# A nanobody against the strand and helix face of RelE

A tyrosine sits where a strand meets the neighbouring helices in the addiction module toxin RelE from Nanoarchaeota, and this surface is the site for a nanobody binder. The structures and binding changes described here are a computational model's predictions, not observations.

Target sequence, possibly one domain of the protein: MFTIEYTDKVNKFLDKVKNRDPILYKSIVRKIEQIEESPYRFKPLRYDLKHYRRVHVKEPFVLVYKIDEKNRKIIIIDIDHHDKIYKKRFE

Starting nanobody: QVQLQESGGGLVQAGGSLRLSCAASGRTSNVSGIGWFRQAPGKEREFVATVRRLLGEKVYADFVKGRFTLSRDNAKNMVYLQMNSLKPEDTAVYYCGASQHARIVLRPEDYAYWGQGTQVTVSS

Modelled complex:
Amino acid sequence: MFTIEYTDKVNKFLDKVKNRDPILYKSIVRKIEQIEESPYRFKPLRYDLKHYRRVHVKEPFVLVYKIDEKNRKIIIIDIDHHDKIYKKRFE
Amino acid sequence: QVQLQESGGGLVQAGGSLRLSCAASGRTSNVSGIGWFRQAPGKEREFVATVRRLLGEKVYADFVKGRFTLSRDNAKNMVYLQMNSLKPEDTAVYYCGASQHARIVLRPEDYAYWGQGTQVTVSS
Repeated sequence: MFTIEYTDKVNKFLDKVKNRDPILYKSIVRKIEQIEESPYRFKPLRYDLKHYRRVHVKEPFVLVYKIDEKNRKIIIIDIDHHDKIYKKRFE
Repeated sequence: QVQLQESGGGLVQAGGSLRLSCAASGRTSNVSGIGWFRQAPGKEREFVATVRRLLGEKVYADFVKGRFTLSRDNAKNMVYLQMNSLKPEDTAVYYCGASQHARIVLRPEDYAYWGQGTQVTVSS
């Protein structure tokens, strides 16, 4: 079974929204559970970034994650506004 | 890269109370849950209670419901197990473990990091 890691950016975002937007917070956690259960369930971020995937949470936010098959690890990379996610570069 | 340290064990008479503490340090931001387990001599490590980090859900083994209560102090990275109405059969070494799974997990195999344990002895 895959383990879950969070980037510092994601941890900061979670801390910020926990009390300010509990509905968004709960939506994020439910999606993370779904990702852990079925890591390939959600769409790739782009066709050329096969290991990066995205899922919509409460509008307008999108969660981006990476699957590290070698280490059996899912990394929750970023959570941000839909418009900002499409403009970001991912390595 | 998570370190766990239990404290608060000791000798207590049946019917008494103890509060166990689990202190977490290191990369605690990647801990998804903290669970309490216990092990009596010659027995397997047994689930007692767990709390999930992000939503705070708590699950207790059937044998401890109503007697034991989990609580957290997130500022101090502490999880507590308040044990009331203790019975001689509660005598064991109590361990806290840290999980990296988003879902609630109840098996010792699902916990990646462990403390050294604290002895609880309940006399009749």

Residues are numbered sequentially along each chain, not by an antibody scheme. Substitutions are always in the binder, and each trial is made on the best design so far, called the reference.

## The strand and the adjoining helix

Trial 1 combines S32N in CDR1, L55G in CDR2, and A102M and D110G in CDR3. S32 grazes the target's Y6, L55 lies against its Y25 and V29, A102 makes a backbone hydrogen bond to its E36, and D110 has no lasting contact. Swap these in and predicted binding ends up about the same, so the reference stands. N32 hydrogen-bonds to the target's Y6 and I4 backbone, and M102 packs against I32, E33 and E36. G55 gives up the leucine's packing, so gains and losses may cancel.

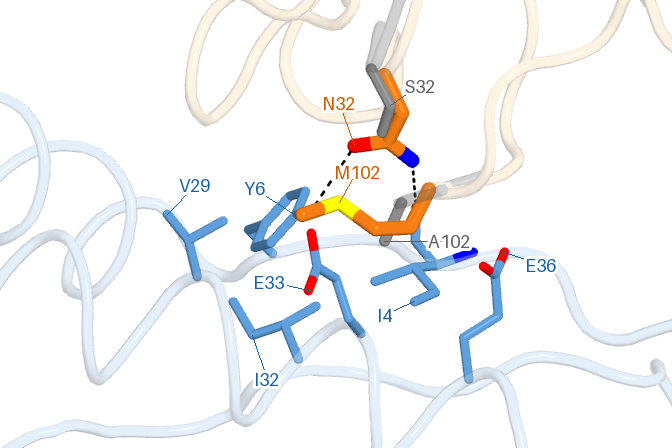
A102M and S32N near the target's I4, Y6, I32, E33 and E36, with old side chains gray, new ones orange and target residues blue. The close-ups each come from a single predicted structure, whose polar contacts are dashed; only those that persist from model to model count as bonds in the text.

Trial 2 makes S32N with Q100L and A102L. In CDR3, Q100 rests on the target's T3 and pairs backbone to backbone with I4, while S32 and A102 start as before. Once these are made, the predicted interaction is strengthened, and this becomes the reference. N32 again bonds to the target's I4 and Y6, L100 keeps the glutamine's contacts, and L102 covers I32 and E33. Added hydrogen bonds and nonpolar packing plausibly help, though no substitution is isolated.

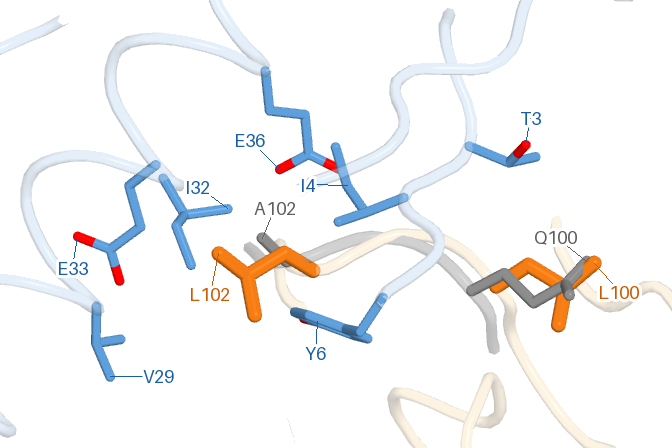
A102L and Q100L with the target's T3, I4, I32, E33 and E36.

## The helical surface, from Y25 to E36

Trial 3 makes R53Y and L54W in CDR2, with L102M and R103M in CDR3. R53 hydrogen-bonds to the target's N11, L54 packs against Y6 and V29, L102 covers I32 and E33, and R103 touches M1 and forms a salt bridge with E36. In the modelled complex, this variant binds far less favorably than the reference. W54 reaches more of the target, including L14, and M102 adds V29. However, the N11 bond, the salt bridge and N32's bond to the target's I4 disappear, which may outweigh the extra packing.

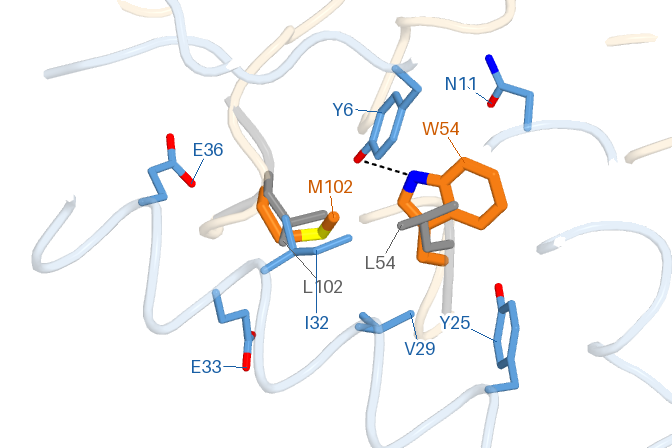
L54W and L102M with the target's Y6, Y25, V29, I32 and E33.

Trial 4 tests R103N alone, replacing the arginine that touches the target's M1 and E36. Against the reference, the variant is predicted to bind more weakly. N103 still hydrogen-bonds to E36 but loses the salt bridge and the M1 contact. A long, positive side chain probably suits this acidic spot better than a short, neutral one.

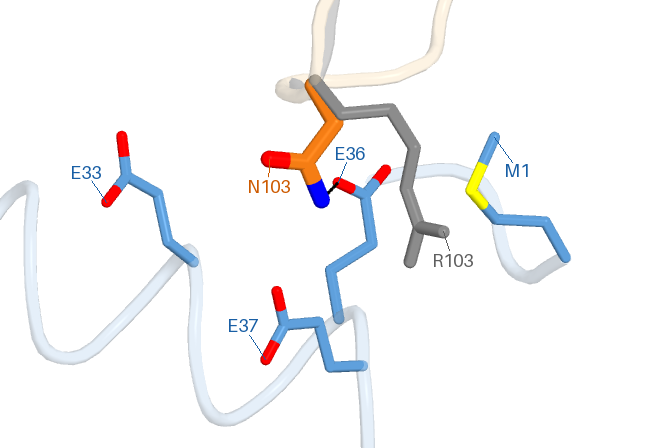
R103N with the target's M1, E33, E36 and E37.

Trial 5 is L54T, at the leucine lying against the target's Y6 and V29. The computed effect is a looser hold. T54 keeps the backbone bond to the target's Y25 and the V29 contact but no longer packs on Y6. Threonine is probably too short and polar to fill this hydrophobic patch.

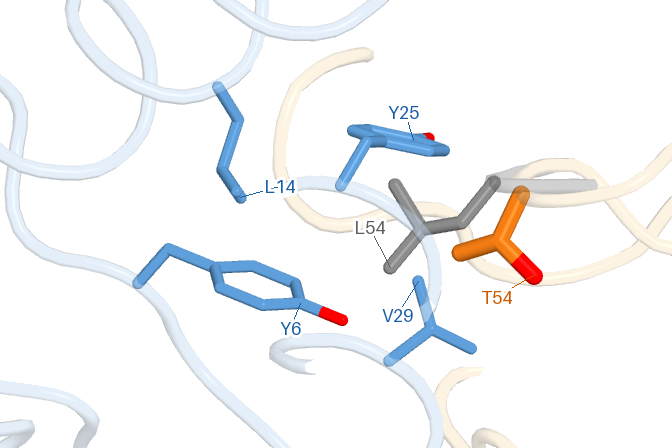
L54T with the target's Y6, L14, Y25 and V29.

## Across the three loops

Trial 6 combines S29T and N30T in CDR1 with L54I and R103P. S29 brushes the target's Y6 and N11, N30 packs against E5 and bonds to the Y6 backbone, L54 occupies the hydrophobic patch, and R103 engages E36. With these swapped in, the binder ends up far weaker in prediction. No reliable pose emerges, so the contacts cannot explain why. Proline lacks a backbone NH and might disrupt the bond to E36.

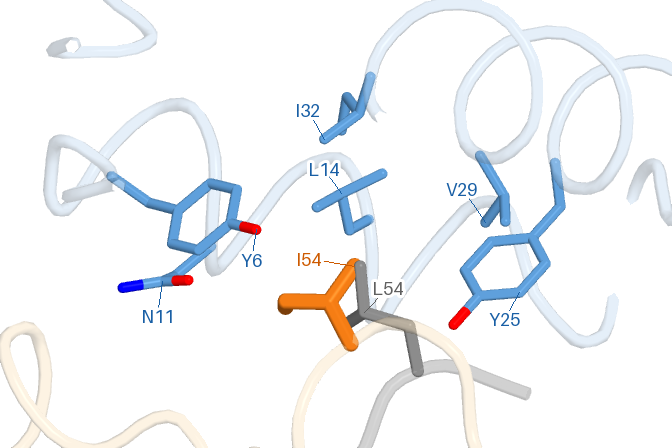
L54I with the target's Y6, L14, Y25 and V29.

Trial 7 makes N30Q, R53G and L102I, at residues touching the target's E5 and Y6, its N11, and its I32 and E33, respectively. The modelled interaction is undermined. Q30 keeps the Y6 backbone bond but leaves E5, and G53 loses N11. I102 adds packing against the target's I4 and E36, apparently too little to compensate.

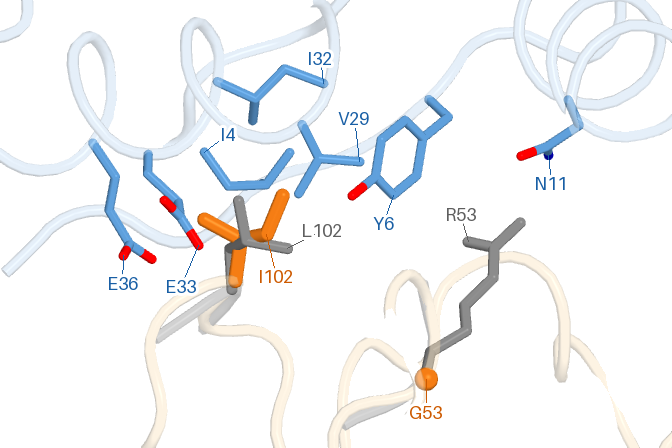
L102I and R53G with the target's I4, N11, I32, E33 and E36.

Trial 8 makes N30R, R53M, L55S and L100N. N30 and R53 supply hydrogen bonds to the target's Y6 and N11, while L55 packs against Y25 and V29, and L100 against T3. In the model, this variant binds much less favorably, and its placement is uncertain. Making both leucines polar may cost packing, but the cause is unresolved.

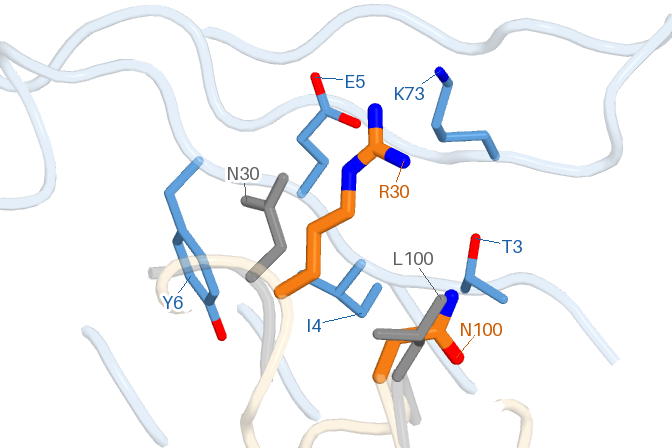
N30R and L100N, overlaid on the reference's pose, with the target's T3, I4, E5 and Y6.

Trial 9 combines N30Y, R52E, R53Q and H101Q. N30 and R53 hold the contacts just described. In CDR2, R52 forms a salt bridge with the target's E33, close to its positive R30, and in CDR3, H101 touches M1 and T3 and bonds to the F2 backbone. Against the reference, predicted binding is far weaker, with no dependable pose. E52 could be repelled by the target's E33, though any of the substitutions may contribute.

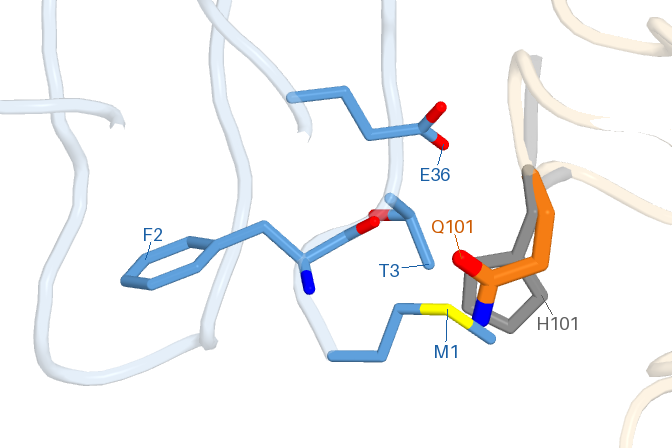
H101Q, overlaid on the reference's pose, with the target's M1, F2, T3 and E36.

## The N-terminal strand and the CDR3 loop

Trial 10 makes S29K, N30S and L100A. S29 only skims the target, N30 contacts its E5 and Y6, and L100 lies along T3 and I4. The predicted hold is looser. K29 gains a salt bridge to the target's D15 and A100 retains its contacts, but S30 loses both E5 and Y6, and H101 comes off T3. The new charge pair seemingly cannot repay a poorer fit along the strand.

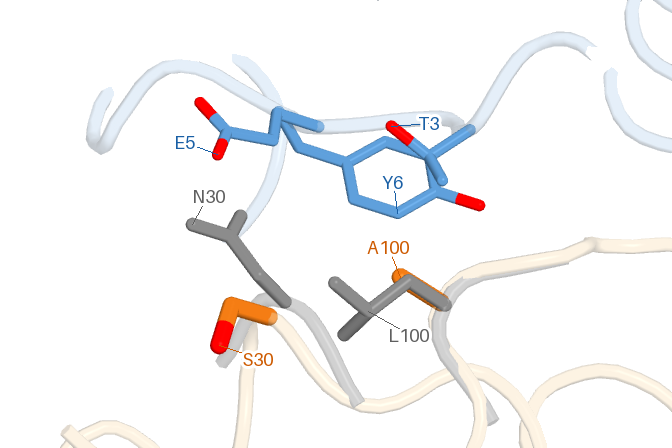
L100A and N30S with the target's T3, E5 and Y6.

Trial 11 makes G33S in CDR1, G56D in CDR2, H101Y and R103K. Neither glycine has a lasting target contact, H101 sits against the target's M1 to T3, and R103 pairs with E36. Swap these in and the binder ends up stronger in prediction, becoming the reference. Y101 packs across the target's M1, F2 and T3, while S33 and D56 stay clear of it. K103 keeps the backbone bond to E36 without the salt bridge. The larger ring is a plausible source of the gain, but it is not tested alone.

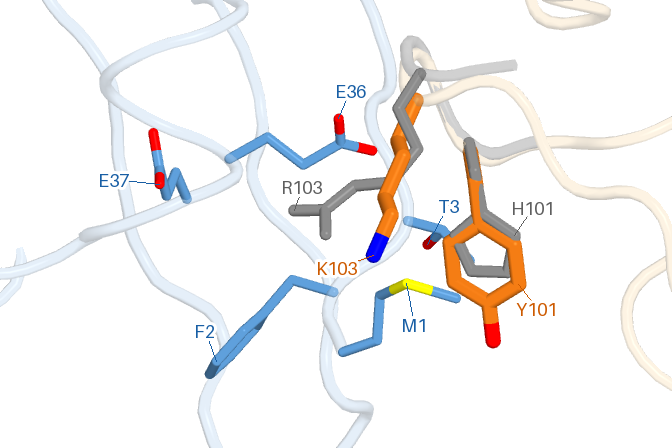
H101Y and R103K with the target's M1, F2, T3 and E36.

Trial 12 is L106T, at a CDR3 residue with no persistent target contact. Once it is made, the predicted interaction is essentially preserved, and the reference stays. T106 also makes no steady contact, which likely explains the indifference.

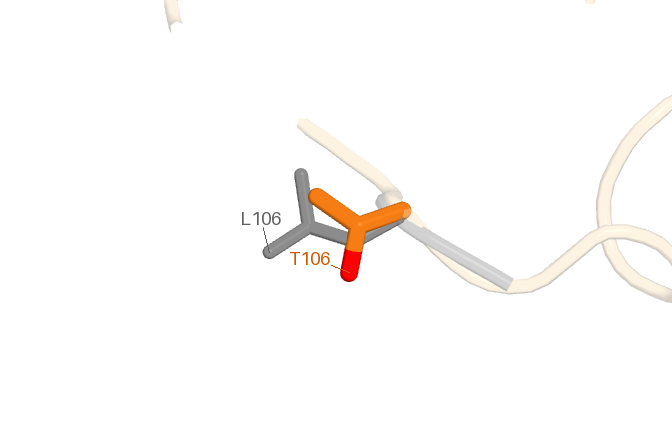
L106T, with no target residue close enough to draw.

## CDR2 and the contacts around it

Trial 13 makes L54V, Y101K, L102G and D110L. L54 packs against the target's Y6 and V29, Y101 against M1 to T3, and L102 against I32 and E33, while D110 has no steady partner. The modelled variant binds far less favorably and has no trustworthy pose. Thinning several packing contacts at once is a possible cause.

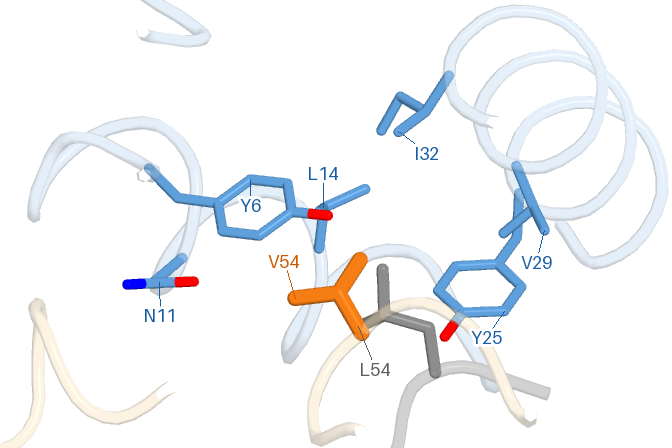
L54V with the target's Y6, L14, Y25 and V29.

Trial 14 makes R52A, L54P and L55G, replacing the partner of the target's E33 and both leucines over its V29. Against the reference, the variant is expected to bind much more weakly. Its position on the target is unclear, but alanine cannot form the salt bridge, and proline and glycine may distort the loop.

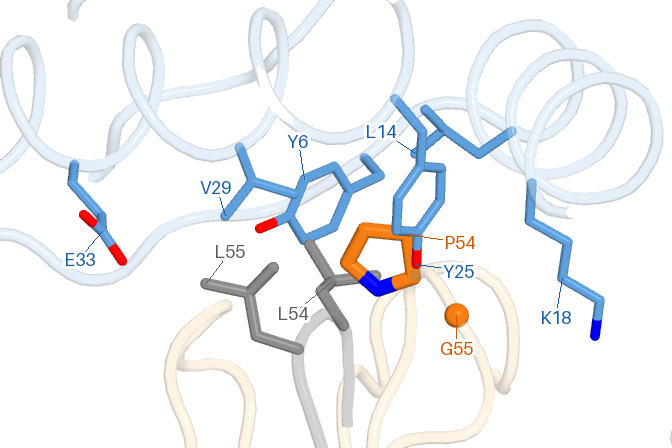
L54P and L55G with the target's Y6, Y25, V29 and E33.

Trial 15 is E57I, at a CDR2 residue that makes no lasting target contact. The computed hold is tighter, and the variant becomes the reference. I57 makes no steady contact either, but the backbone bond to the target's Y25 passes from L54 to L55. The loop may settle differently, although the contacts do not clearly explain the gain.

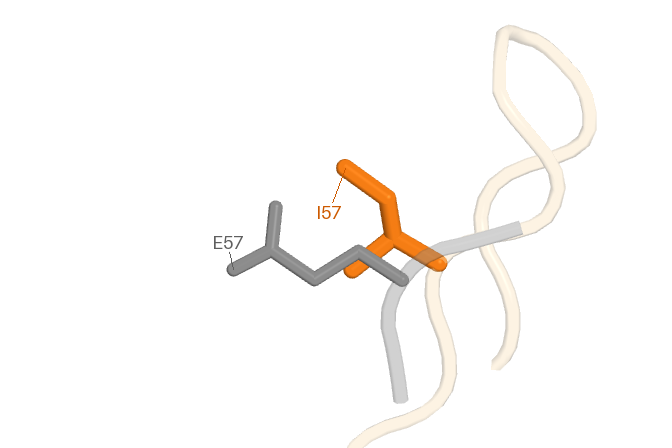
E57I, with no target residue close enough to draw.

Trial 16 combines S29L, R53N, L100F and L102R. S29 grazes the target's Y6 and N11, R53 bonds to N11, and the leucines cover T3, I32 and E33. With these swapped in, the binder is predicted to be far weaker, and no convincing pose is found. A charge against the target's nonpolar I32 could be costly, but this remains conjecture.

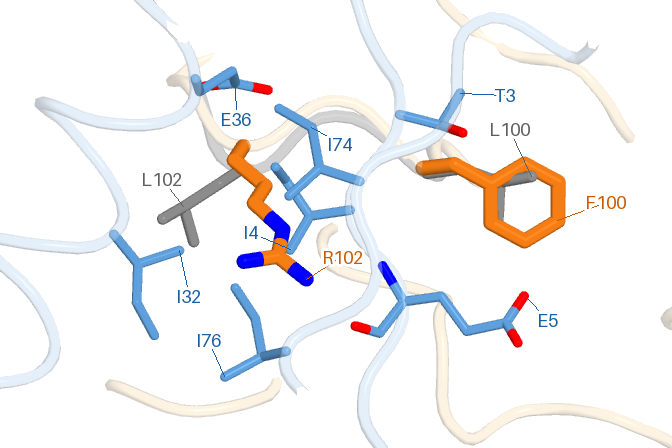
L102R and L100F, overlaid on the reference's pose, with the target's T3, I4, I32 and E36.

Trial 17 makes N32E, L54Y and L55I. N32 bonds to the target's I4 and Y6, L54 packs against Y6, Y25 and V29, and L55 against Y25 and V29. The predicted interaction is severely undermined, leaving the pose in doubt. Glutamate lacks asparagine's hydrogen-bond donor, and tyrosine may crowd the patch, though neither effect is isolated.

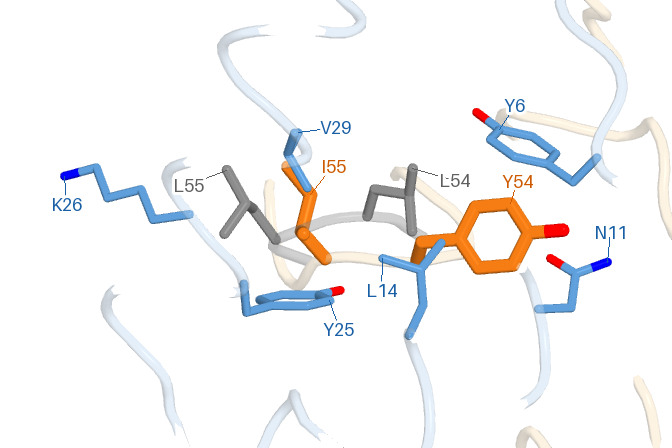
L54Y and L55I, overlaid on the reference's pose, with the target's Y6, L14, Y25 and V29.

## What the site asks of a binder

The best design comes from trial 15 and carries S32N, G33S, G56D, E57I, Q100L, H101Y, A102L and R103K. It is predicted to bind far better than the start, with a confidently modelled interface.

Final nanobody: QVQLQESGGGLVQAGGSLRLSCAASGRTSNVNSIGWFRQAPGKEREFVATVRRLLDIKVYADFVKGRFTLSRDNAKNMVYLQMNSLKPEDTAVYYCGASLYLKIVLRPEDYAYWGQGTQVTVSS

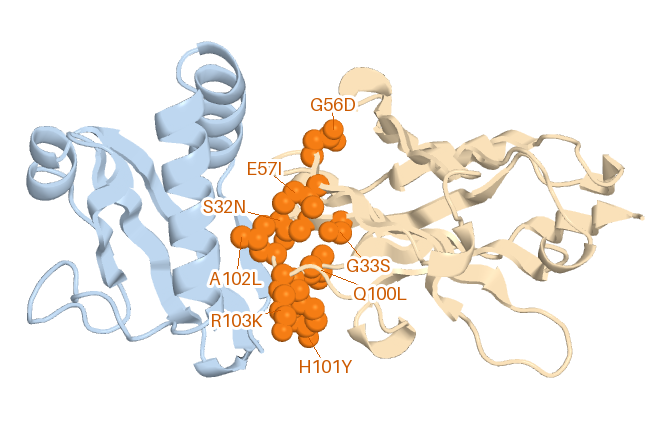
The final complex, with the target pale blue, the binder pale orange and side chains that differ from the start as orange spheres.

Along the target's N-terminal strand, the predictions favor hydrogen bonds backed by packing. The binder's N30 and N32 bond to Y6 and I4, its L100 pairs with the I4 backbone, and its Y101 covers M1 to T3. On the helical side, they favor medium-sized hydrophobic residues: the binder's L54 and L55 over Y25 and V29, with L54 also reaching Y6, and its L102 against I32 and E33.

Around this core, the favored design uses long, positive side chains. Its R27 and R52 form salt bridges with the target's E5 and E33, R53 bonds to N11, and K103 lies by M1 and E36. Framework R72 remains near the target's like-charged K18, an untested feature.

The clearest things to avoid are a short, polar residue at binder position 54 and a short, neutral one at 103, each unfavorable in prediction on its own. Replacing the binder's N30, R52 or R53 also accompanies weaker predicted binding every time, though always alongside other substitutions.